Q: The target is eukaryotic translation initiation factor 5A: MSDEEHHFESKADAGASKTFPQQAGTIRKNGYIVIKNRPCKVMEVSTSKTGKHGHAKCHFVGIDIFNGKKLEDIVPSSHNCDVPHVNRTDYQLIDISEDGFVSLLTETGNTKDDLRLPTDENLLSQIKDGFAEGKDLVVSVMSAMGEERICSLKDIGPKN
The starting design is a 66-residue minibinder: MERALFRLYERLRRIFRRRRVRREFWKLYRILERTFRRYEKSGDEVDARRALRLAQIILRFLARDQ

Here is the predicted structure of the unmutated complex.
């Protein structure tokens, strides 16, 4: 316990559980990996060995799940990588402000109002158009390592 | 619908004026106020439907918070 406490860097809310270890050789495409302290979705994995009996190495190409930048890392197959806990939470969209912030309703009646509309053109248009038409919208919020964004429009209820 | 909306909105106004209401429900109520004001300016049935739905949501949470 005491050995793990100085590992906290950012938030008290989930400092001890932001990531978990997993051997590099078991991480697959479409999984997640931390590269340069960024949560990345694995887009490519390749494995190589140096010589006949050399140690296998994994080459990861990932996309940062928040800023979209490509990142790469090479890790021995037997070594542990950090893998982010990636969570998705659904919220009912109840308002869009003039400055592009959204108001999201939780199951407990709390309002989450610290997120902006997404930057992806297609998703942005779907949300704005659906809201303007009066549809009941449910959005999914992706969270990892202390960051969050709207990642998809999960459900469009009937117009009523 | 407009009658139902006005009735529910007035009921909520009295509740929020007279009761100690949790902070999170006040945030919802302020969103309802903005939505209602939009309806008053626009006359748009979408805004009325939105406001009515919010009013119903708030009432459900208030009922659960016994």
How does it sit?

A: Every structure and binding change here is computed rather than measured. The binder presents helices 2 and 3. Its L28, I31, L54 and I57 cover the target's strand residues I94 and L105, and its F61 lies across target L105 and E107 to G109. Binder K27 forms a salt bridge with target D113, R34 and R38 with D95, and R53 with D136.

Q: Does E24Q with F61Q improve predicted recognition of the target?

A: No, predicted recognition worsens. Binder Q24 keeps target N110 but loses G109. Q61 only grazes G109, giving up the aromatic ring's broad coverage, though either substitution could be responsible.

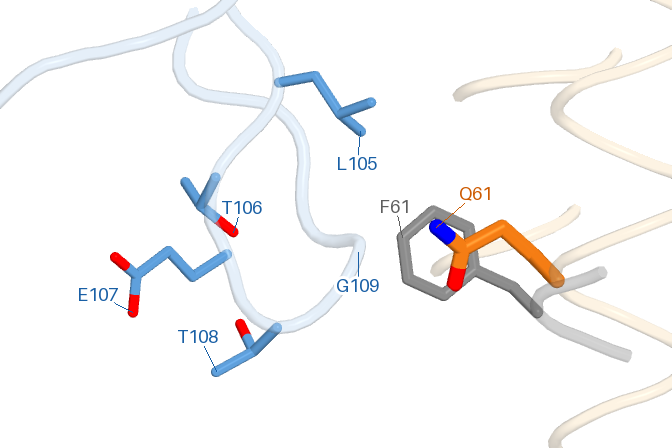
F61Q beside target L105 to G109, with the old side chain gray, the new one orange and target residues blue. The close-ups each come from a single predicted structure, whose polar contacts are dashed; some don't hold up in repeat predictions, and the text doesn't count them.

Q: Does L28I with R49A weaken the modelled interaction?

A: Yes, it is predicted to weaken. Binder I28, branching closer to the backbone, retains target L105 but loses G109. A49 drops arginine's faint contact with target E133 and K159, and binder R38 loses its salt bridge to D95.

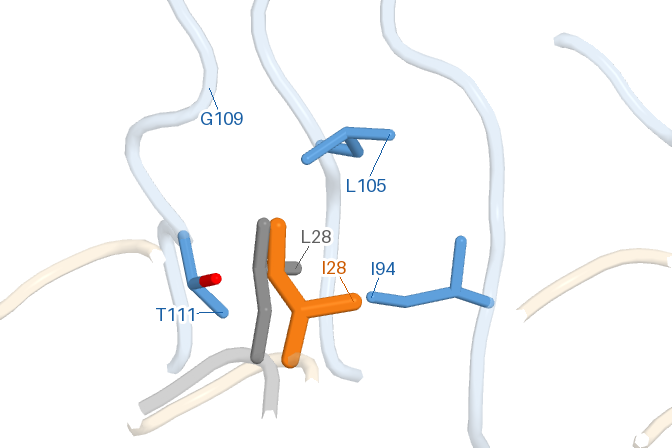
L28I near target I94, L105, G109 and T111.

Q: Is R50N with F61M an improvement or a regression over the incumbent?

A: A large predicted regression, with no reliable placement of the binder. Both substitutions alter helix 3 contacts: R50 rests against target F131 and hydrogen-bonds to its backbone, while F61 covers L105 and the nearby loop.

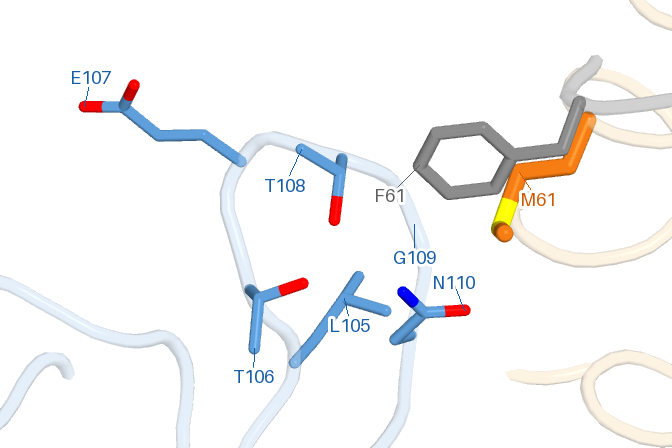
F61M beside target L105 to N110.

Q: Would you expect E24K, L28I and R64A together to improve, impair or maintain binding?

A: They likely maintain it. Binder K24 keeps target N110 and trades G109 for a hydrogen bond to the T108 backbone. I28 keeps L105 and exchanges G109 for I94, while A64 loses a marginal contact with E107. Gains and losses may cancel.

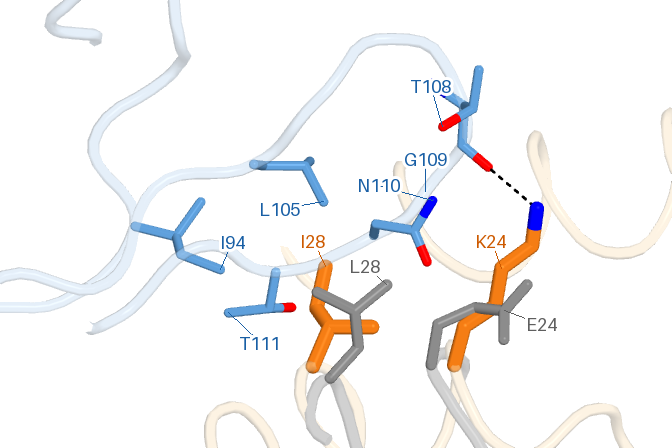
L28I and E24K near target I94, L105 and T108 to T111.

Q: Does E24T with L28S hurt predicted binding?

A: Yes, predicted binding suffers badly, and the pose becomes uncertain. Small, polar serine plausibly cannot replace leucine against target L105, but the shortening of binder residue 24, beside G109 and N110, may also matter.

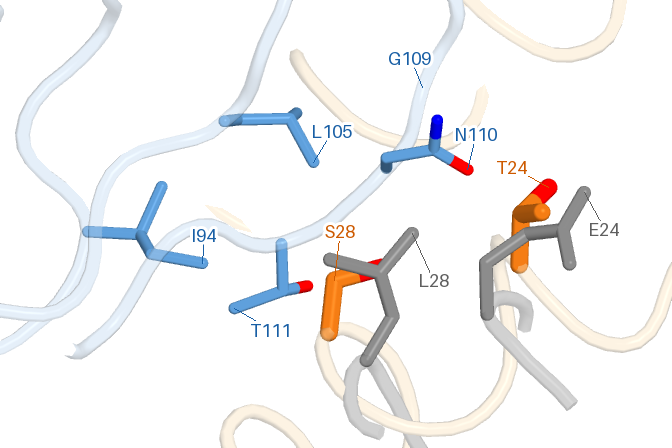
L28S and E24T near target I94, L105 and G109 to T111.

Q: What do F25W, I31W and R50K do to binding?

A: They greatly weaken it in the prediction, leaving no dependable pose. Tryptophans add bulk where binder F25 skims target T108 and G109 and where I31 meets I94 and D95. Lysine also removes R50's guanidinium group near target F131. Their effects cannot be separated.

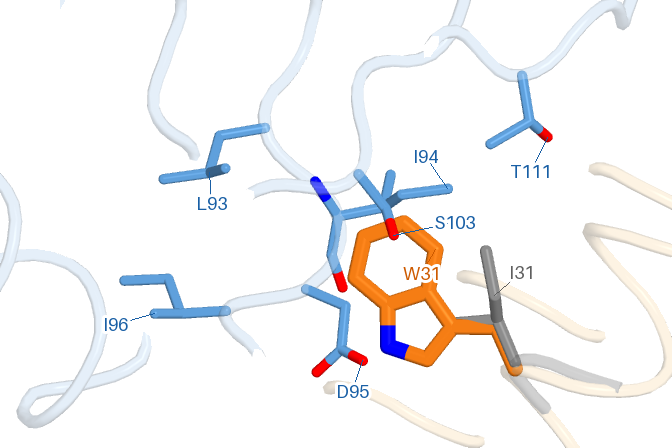
I31W laid onto the earlier design's pose, near target L93 to I96, S103 and T111.

Q: Does F61N confer better predicted recognition?

A: No, it is predicted to be worse. Binder N61 hydrogen-bonds to the target's G109 backbone, but the ring's packing is gone, and binder E24 also loses G109. A polar contact apparently cannot repay that lost surface.

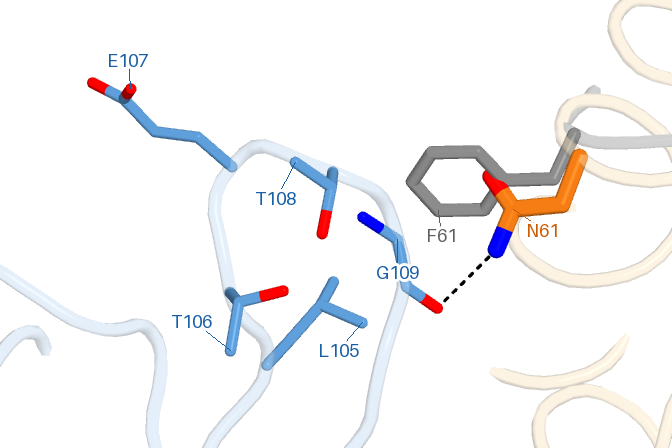
F61N beside target L105 to G109.

Q: Do R38F, V46F and R50Q weaken the modelled interaction?

A: Yes, the predicted loss is large, and no trustworthy pose emerges. Binder F38 cannot form a salt bridge with target D95, F46 adds bulk beside E133, and Q50 shortens the side chain that meets F131. Any could contribute.

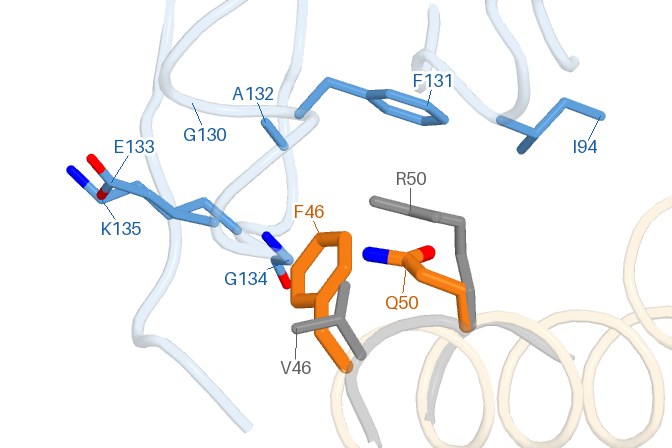
R50Q and V46F laid onto the earlier design's pose, near target I94 and G130 to K135.

Q: Is R38Y with V46Q an improvement or a regression?

A: A steep predicted regression, again without a credible pose. Binder R50 is untouched this time, so suspicion falls on the lost charge facing target D95, the longer side chain facing E133, or both.

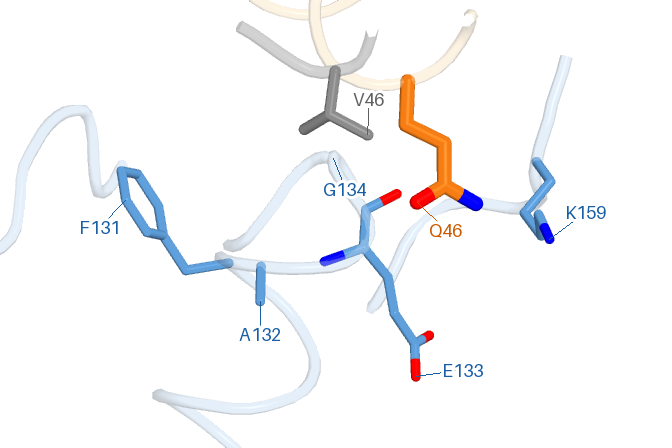
V46Q near target F131 to G134 and K159.

Q: What is your estimate for L54F with F61S?

A: It likely impairs binding severely, and the binder's placement is unresolved. Phenylalanine may crowd the space where binder L54 meets target I94, while serine strips away the ring covering L105.

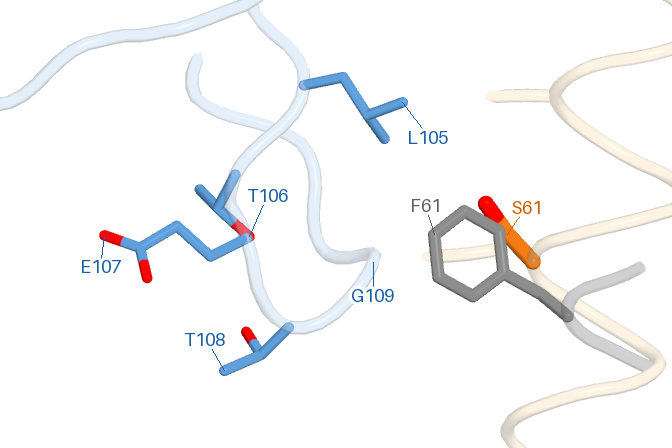
F61S beside target L105 to G109.

Q: Does E24K with I58L hurt predicted binding?

A: No, it is predicted to help, and this variant becomes the incumbent. Binder K24 again keeps target N110 and donates a hydrogen bond to the T108 backbone, which glutamate's carboxylate cannot do. Binder residue 58 makes no lasting target contact in either form, but could act through helix packing, so the credit stays with the pair.

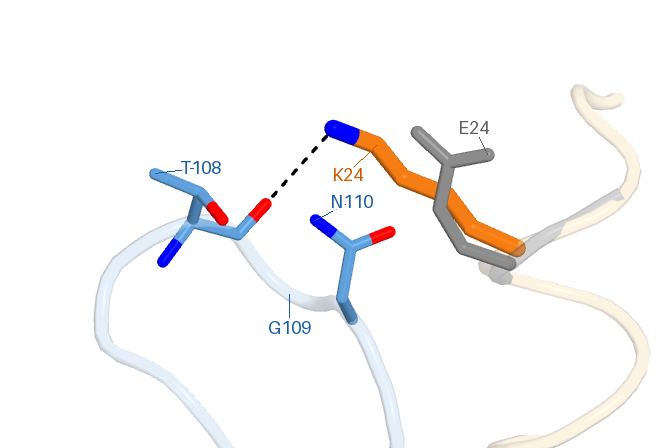
E24K beside target T108, G109 and N110.

Q: What does L28I with R50N do to the new incumbent?

A: It sharply weakens predicted binding. Binder I28 adds target G109 to its L105 contact, and N50 still touches F131 but loses the backbone hydrogen bond. Binder V46 and R49 gain contact with target A132 and G134, but the K27–D113 and R53–D136 salt bridges disappear.

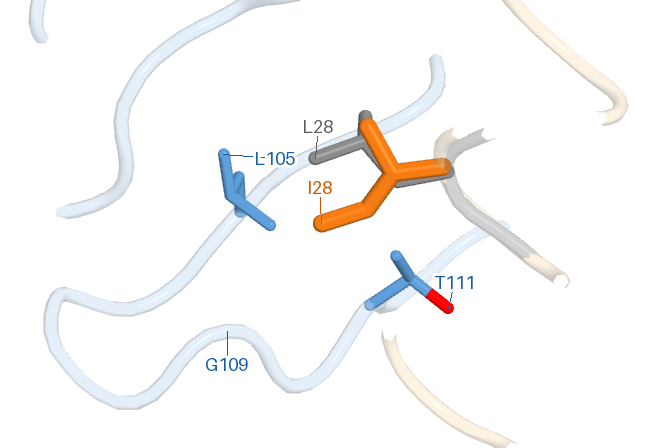
L28I near target L105, G109 and T111, with the old binder laid onto the new pose.

Q: Does R50N alone improve predicted recognition?

A: No, predicted recognition is far worse. Binder N50 again touches target F131 without the hydrogen bond, perhaps because the shorter side chain falls short in this arrangement. New contacts from binder V46 to target A132, and from R53 to the G134 backbone, do not compensate.

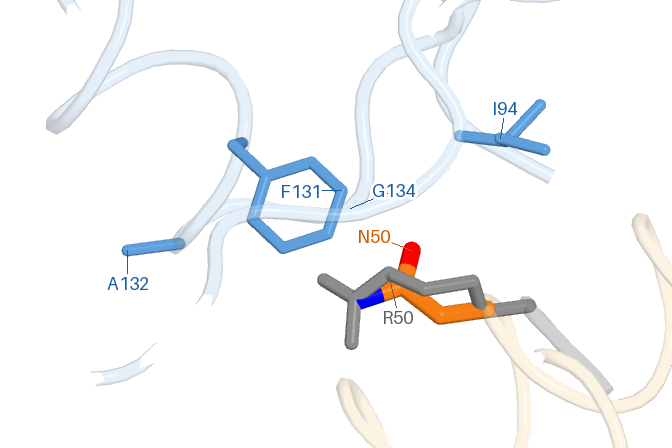
R50N near target I94, F131, A132 and G134.

Q: Does I31Y weaken the modelled interaction?

A: Yes, it is predicted to weaken drastically, with no settled pose. Binder I31 sits directly against the target strand at I94, so a long aromatic side chain probably does not fit.

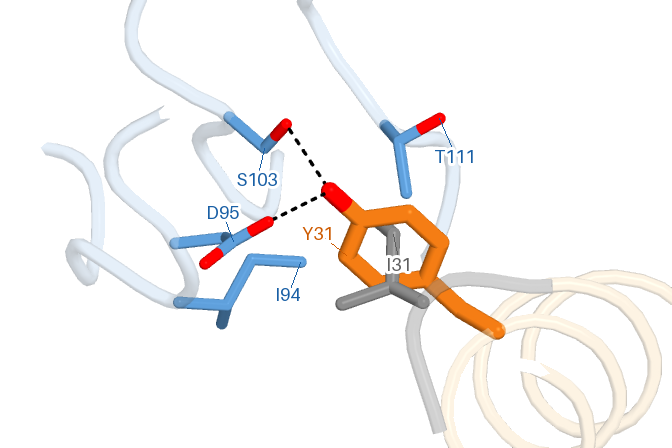
I31Y near target I94, D95, S103 and T111.

Q: Are F36V, V46G and R50N together an improvement or a regression?

A: A predicted improvement, and all three carry forward. Binder N50 now both touches target F131 and hydrogen-bonds to its backbone. G46 only brushes A132 to G134, while binder R49 and R53 gain hydrogen bonds to the E133 and G134 backbones. Removing valine's bulk may let helix 3 settle closer, bringing asparagine within reach. Binder residue 36 has no persistent target contact before or after, but its contribution cannot be excluded.

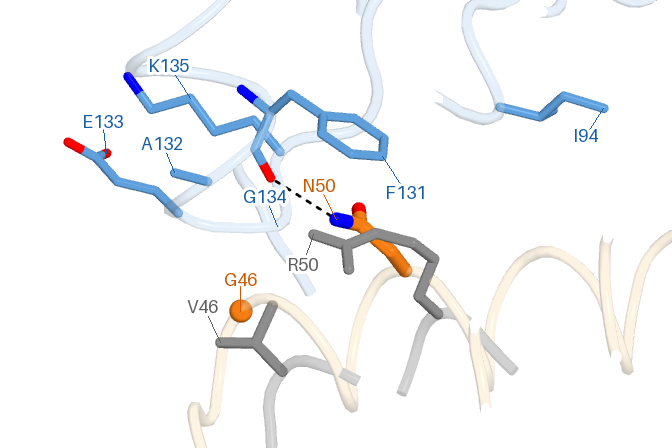
R50N and V46G near target I94 and F131 to K135.

Q: Would you expect T35L to improve, impair or maintain binding?

A: It likely improves binding, and joins the incumbent. Binder T35 scarcely reaches target I94 and D95, whereas L35 rests against D95. Leucine's extra length probably fills a gap, and it also suits a helix better than threonine.

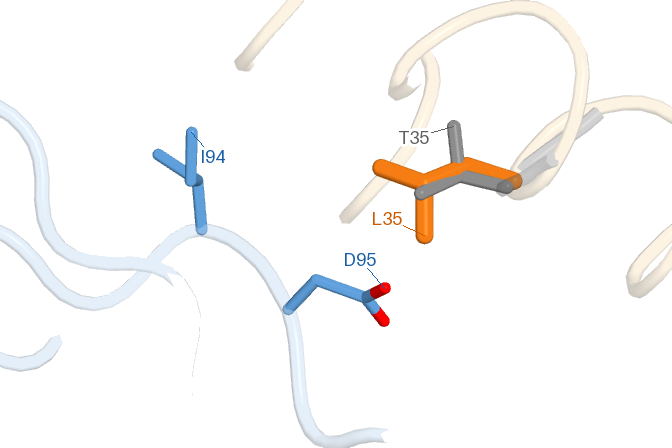
T35L beside target I94 and D95.

Q: Do L35A, G46S and F61E hurt predicted binding?

A: Yes, the predicted damage is large. Binder A35 loses target D95, S46 only grazes A132, and E61 retains just faint contact with L105 and G109, placing a negative charge near E107. Binder R64 gains a hydrogen bond to the E107 backbone, but I31 loses I94, R49 its E133 hydrogen bond, and R53 its packing against D136. No single substitution can be blamed.

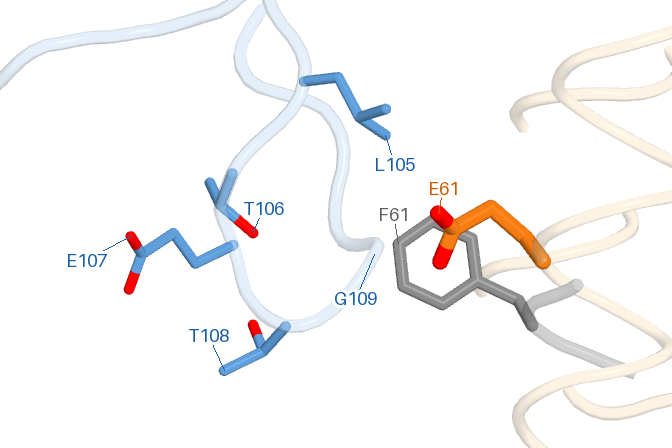
F61E beside target L105 to G109.

Q: Which design comes out best overall?

A: The one carrying E24K, T35L, F36V, V46G, R50N and I58L. It is predicted to bind far better than the start, with a confidently modelled interface.
Its sequence is: MERALFRLYERLRRIFRRRRVRRKFWKLYRILERLVRRYEKSGDEGDARNALRLAQILLRFLARDQ

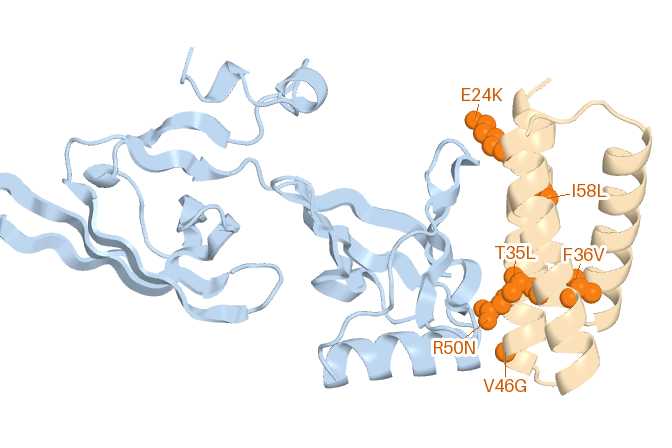
The final complex, with the target pale blue, the binder pale orange and side chains that differ from the start as orange spheres.

Q: What does this target want from a binder?

A: The predictions favor aliphatic side chains at binder positions 28, 31, 54 and 57 over target I94 and L105, leucine at 35 against D95, and phenylalanine at 61 across L105 and the adjoining loop. Around these, the best design keeps positive charges facing target acids: K27 at D113, R34 and R38 at D95, and R53 at D136.

The target's exposed backbone offers further hydrogen bonds, from binder K24 to T108, N50 to F131, R49 to E133 and R53 to G134. Asparagine at 50 is favored only in the variant that also brings G46 and V36.

The predictions argue against tyrosine at 31, asparagine at 61, and shortening residue 50 on its own. Less certainly, since these come only in combinations, they disfavor other replacements of F61, serine at 28, loss of the charge at 38, and extra bulk at 46 or 54.